User: The target is fibroblast growth factor: MEVGHIGTLPVVPAGPVFPGSFKEPRRLYCRSAGHHLQILGDGTVSGTQDENEPHAVLQLQAVRRGVVTIRGLCAERFLAMSTEGHLYGAEAINDECYFIETLEENFYSTYCSEKYADWRWYVGIKRSGRAKPGPKTARGQKAVHFLPRPVQ

The starting minibinder is: QLFDSDSEYGQMAERIYEFMQRKGLGKESSLAELQAAFDEKHPKRVEYNRKNSSYDDDGDSDEEPSEELLEKHAAVLKERMQEALNYLIAVIRQ

Modelled complex:
């Protein structure tokens, strides 16, 4: 196994790197039907089963303890959750772009809207590949379970 | 705490290390011993994940996932956990 394929060694450097940050981009593999989360140039959020899709290359960056932003590097947009619970790609960061990242007992990660945390709205991709509306999400669903994967 | 409990890798490494310690393994163990213990546990994690999906309310159907999809889930989960094991090894061997 080549050590270089593991990307960034996840030791926090001496500089100001918040927990949960990775230097290397990621894909988010969804448990429901094996889609990877993508953010399109027009702001549409969906899943793709194309392992090489550039719109599914994401940068996860921690902004505080347990809270991340998720940026689509190709679209140059931030994943966001609207007041109606719809996922969208924001052109500029706003308060809807923050997600509570939780490592679940089964080693999948979940992403819950921080702004709308009282409603427990999760990032989710349906088996069809369409984004799941936040109001229809729940913590135990396969559609909200993700495995962050290295790119390549 | 050996690991950054706020980072994803730190949390995964901590869980893997606790498992290793319950098996009597630790900083003095060979890489082969650590890898073998990790590989032994991995298939059971796949079966566990399958059962935890009973709460999926996707609205499409309660259609069982194909064997191909289950094999892909297992491969991707193994990839993820191997990355966490590699991180753990790097930390405990410093």

Reply: Every structure and effect on binding described here is a computed prediction, not a measurement.

User: With H to W at position 73, is the binder stronger or weaker?

Reply: Much weaker, by prediction. Binder H73, in helix 3, rests against target Y29 and R31, hydrogen bonding to Y29 and the R31 backbone. The mutant has no reliable placement, probably because the larger ring cannot reproduce that fit. The starting design remains the parent sequence, the best so far.

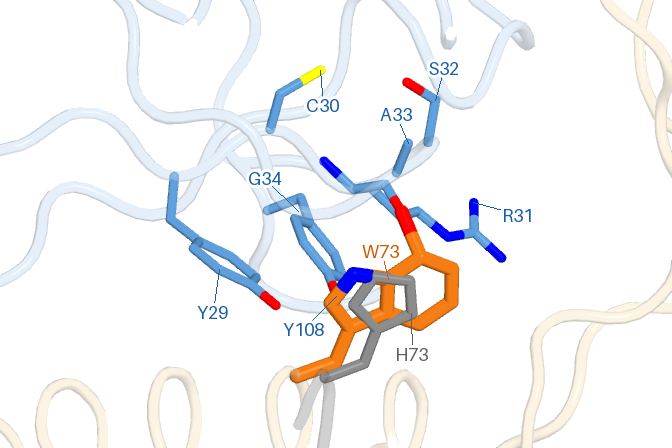
H to W at position 73, with the old side chain gray, the new one orange, and target residues including Y29 and R31 blue. In every panel, a dashed line is a polar contact in that particular model; only those that persist from model to model count as bonds in the text.

User: Do E to Q at position 79 and N to F at position 86 give better affinity?

Reply: No, predicted affinity is far poorer. In helix 3, binder E79 forms a salt bridge with target R149, while binder N86 only grazes target M1. Losing the charge may matter, but the mutant's binding mode is uncertain and the edits cannot be separated.

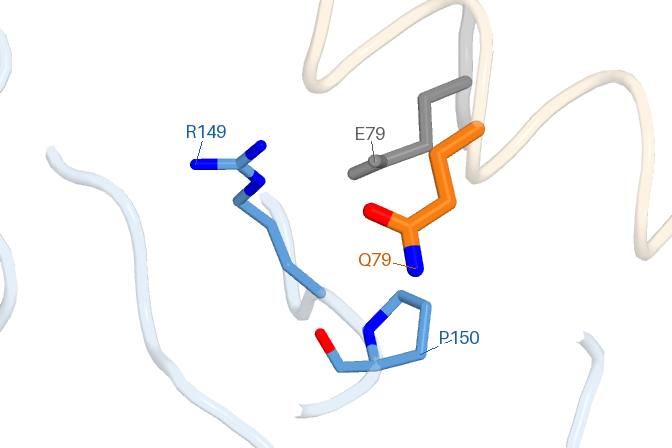
E to Q at position 79, overlaid on the parent pose beside target R149 and P150.

User: What happens to affinity with E to Y at position 8?

Reply: Predicted affinity holds steady, so the edit is not kept. This helix 1 position still touches target F22 as the binder shifts. It loses a hydrogen bond to target S109 but also a like-charge pairing with target E101, and these may cancel.

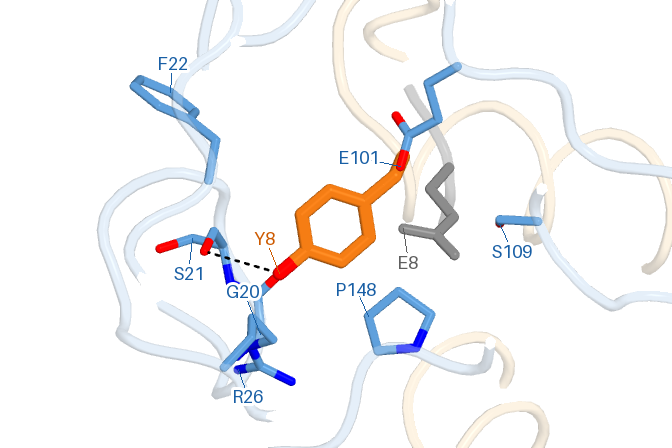
E to Y at position 8, near target F22, E101 and S109.

User: Would Y to M at position 87 improve on the parent sequence?

Reply: No, it is a lateral change in the predictions. Neither side chain at this helix 3 position contacts the target consistently. The binder moves, its S5 hydrogen bonding to target R65 and its E8 meeting target P148, without net benefit.

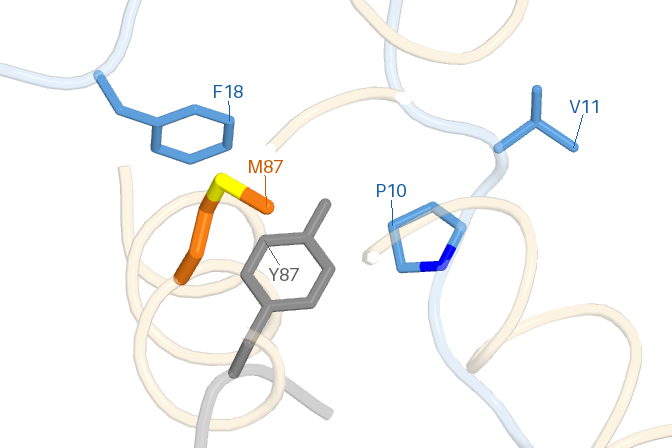
Y to M at position 87, with target P10, V11 and F18.

User: If the binder carries R to E at position 50 and V to W at position 76, does binding strengthen?

Reply: No, it is predicted to weaken sharply, with no dependable binding mode. Binder R50, in helix 2, only brushes target R31, whereas binder V76, in helix 3, nestles among target Y29, L147 and R149. Tryptophan plausibly overfills that space, though the charge reversal could contribute.

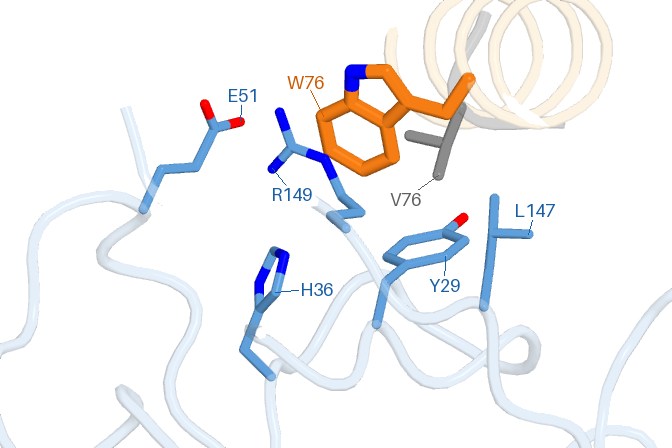
V to W at position 76, among target Y29, L147 and R149.

User: Does R to P at position 80 compromise recognition of the target?

Reply: Yes, predicted recognition suffers badly. Binder R80 lies against target L147 and P148, and the mutant cannot be placed with confidence. Proline removes that long side chain and, lacking a backbone amide hydrogen, probably distorts helix 3.

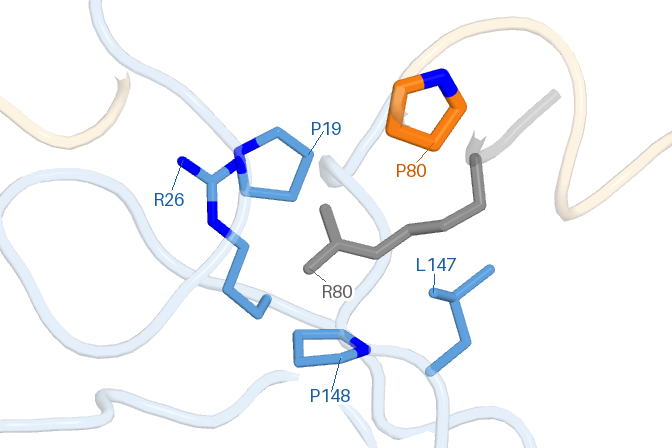
R to P at position 80, beside target L147 and P148.

User: Is a mutant with V to W at position 76 and M to F at position 81 a stronger or weaker binder?

Reply: A far weaker one, as modelled. In the parent sequence, V76 meets target Y29, L147 and R149, and binder M81, also in helix 3, meets target F107. The new contacts are uncertain. Crowding at position 76 is again plausible, but is not isolated.

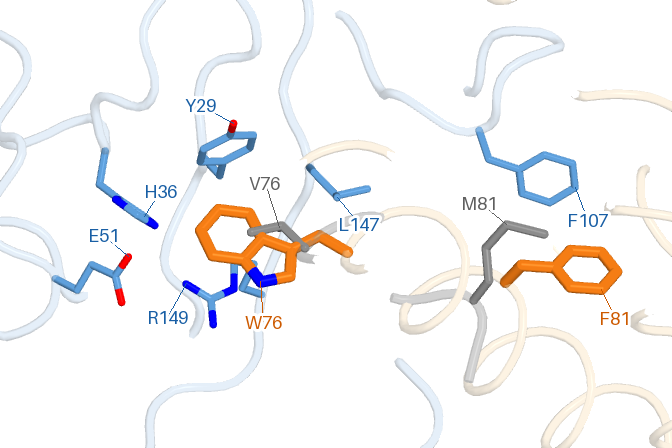
V to W at position 76 and M to F at position 81, with target Y29, F107 and L147.

User: Does D to P at position 6 give better affinity?

Reply: No, computed affinity is about equal. This loop position trades a salt bridge with target R65 for packing against target F22. As the binder resettles, its Y17 reaches target L9 and its A90 reaches target F18, perhaps compensating.

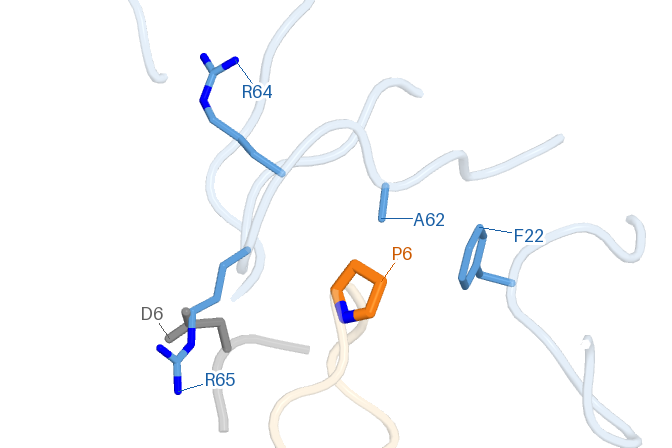
D to P at position 6, near target F22 and R65, with the parent overlaid on the new pose.

User: What happens to affinity with R to W at position 15 and V to W at position 76?

Reply: Predicted affinity falls steeply, and no trustworthy complex emerges. Binder R15, in helix 1, hydrogen bonds to the backbone of target L103 and E104 and leans on target L103 and F107. Losing it may hurt, but all three mutants replacing the snug binder V76 with tryptophan fare poorly, suggesting a shared cause.

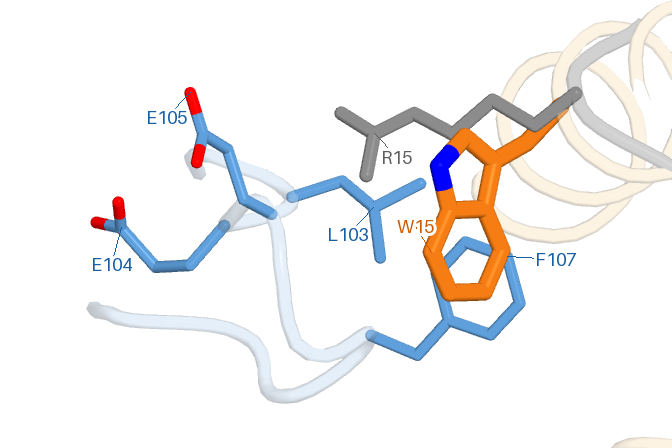
R to W at position 15, overlaid on the parent pose near target L103, E104 and F107.

User: Would S to P at position 53 improve on the parent sequence?

Reply: Yes, a large predicted improvement, and this mutant becomes the parent sequence. The loop residue merely goes from grazing target K142 to grazing target R31, which explains little. However, the binder shifts: its Y9 meets target G20, its R45 meets target F107, and its N49 hydrogen bonds to the backbone of target N106. Proline may restrict the loop in a way that favors this arrangement.

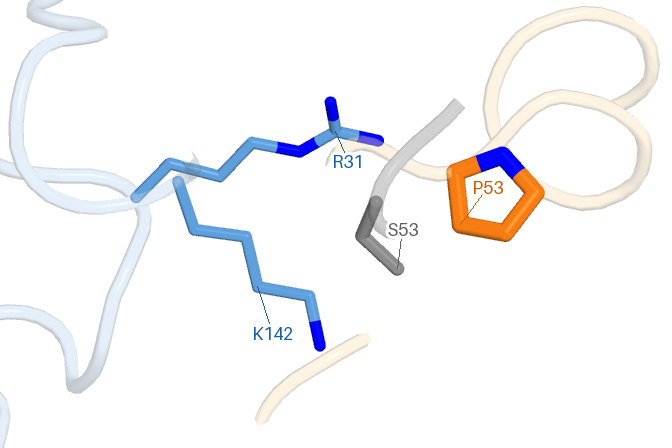
S to P at position 53, with target R31 and K142.

User: If the binder carries S to G at position 54, does binding strengthen?

Reply: Yes, it is predicted to strengthen greatly, and the edit is carried forward. Binder S54 hydrogen bonds to target R31 and H145 and touches target Q141 and K142, whereas glycine only skims the surface. Yet binder N52 and P53 gain backbone hydrogen bonds to target R31. Glycine's flexibility may permit this loop shape, outweighing losses that include the bond from binder E8 to target S109.

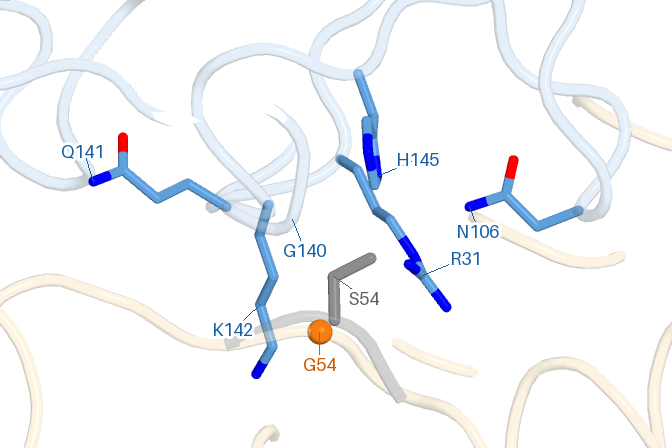
S to G at position 54, near target R31, K142 and H145.

User: Do E to T at position 8 and K to F at position 41 compromise recognition?

Reply: No, predicted recognition improves, and both join the parent sequence. Binder T8 keeps contact with target E101 and L103 without a negative charge. In helix 2, binder F41 touches target F107 as lysine does, but offers an aromatic partner. Binder R15 trades its contacts with target L103 for a salt bridge to target E105, and binder Y48 reaches target E105 and N106. Either edit, or both, could be responsible.

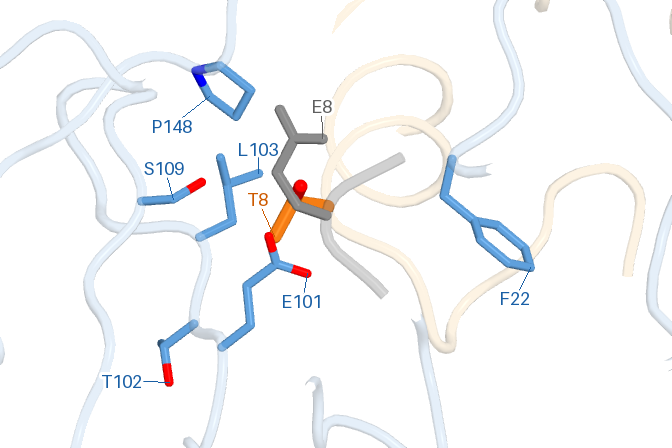
E to T at position 8, beside target E101 and L103.

User: Does T to V at position 8 make a stronger or weaker binder?

Reply: Neither; it is expected to bind equivalently, so threonine stays. The similarly shaped valine keeps contact with target E101 and L103 and adds target T102, suggesting that the hydroxyl is dispensable.

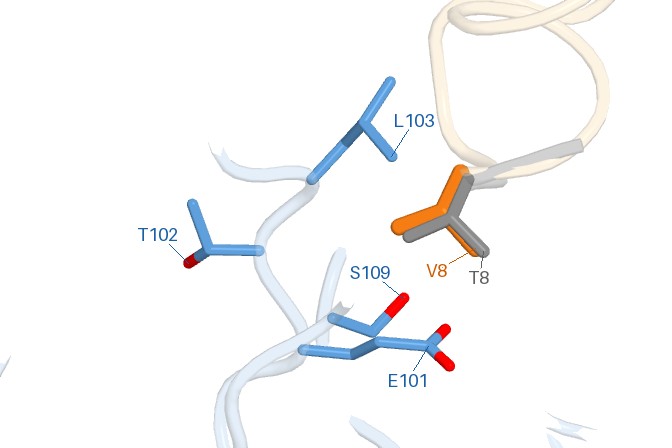
T to V at position 8, with target E101, T102 and L103.

User: Do Y to M at position 55 and D to E at position 58 give better affinity?

Reply: No, predicted affinity is about equal, and neither is kept. Binder loop position 55 retains its hydrogen bonds with target G140 and K142, plausibly because they run backbone to backbone. Position 58 loses contact with target K126 and a salt bridge to target K132, while binder D57 picks up the former contact.

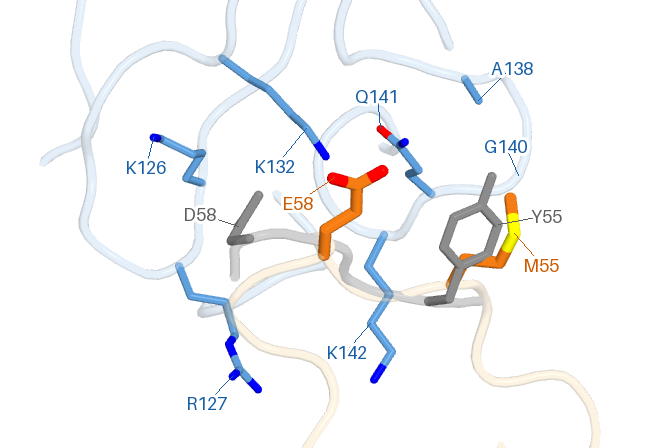
Y to M at position 55 and D to E at position 58, with target K126, K132, G140 and K142.

User: What happens to affinity with D to I at position 58?

Reply: Computed affinity holds steady, and the parent sequence stands. Isoleucine also gives up target K126 and K132, while binder E83 gains contact with target P150. The salt bridge from this loop position apparently contributes little.

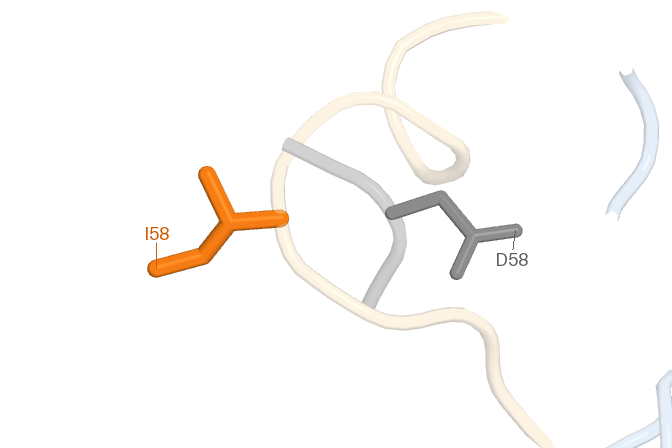
D to I at position 58, with the parent overlaid on the new pose.

User: Which design is best overall, and what does this target want?

Reply: The best carries S to P at position 53, S to G at position 54, E to T at position 8 and K to F at position 41. It is predicted to bind far better than the start: QLFDSDSTYGQMAERIYEFMQRKGLGKESSLAELQAAFDEFHPKRVEYNRKNPGYDDDGDSDEEPSEELLEKHAAVLKERMQEALNYLIAVIRQ

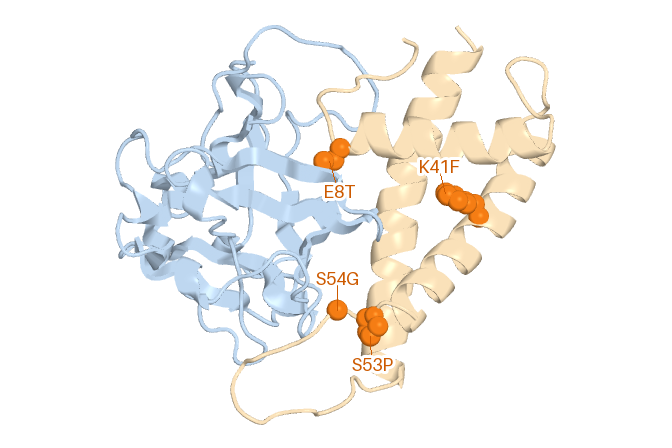
The final complex, with the target pale blue, the binder pale orange and side chains that differ from the start as orange spheres.

The predictions favor an intact helix 3, with histidine at 73 hydrogen bonding to target Y29 and R31, a compact hydrophobic residue at 76 and arginine at 80 against target L147, and probably an acid at 79 facing target R149. Around target F107, they favor binder M12, F41 and M81, with binder R15 and R45 pairing with target E105. In the loop, they favor proline at 53 and glycine at 54, apparently presenting backbone to target R31.

Binder positions 6, 8, 55, 58 and 87 tolerate the replacements tried. The predictions argue against tryptophan at 73, proline at 80 and probably tryptophan at 76, which appears only alongside other edits.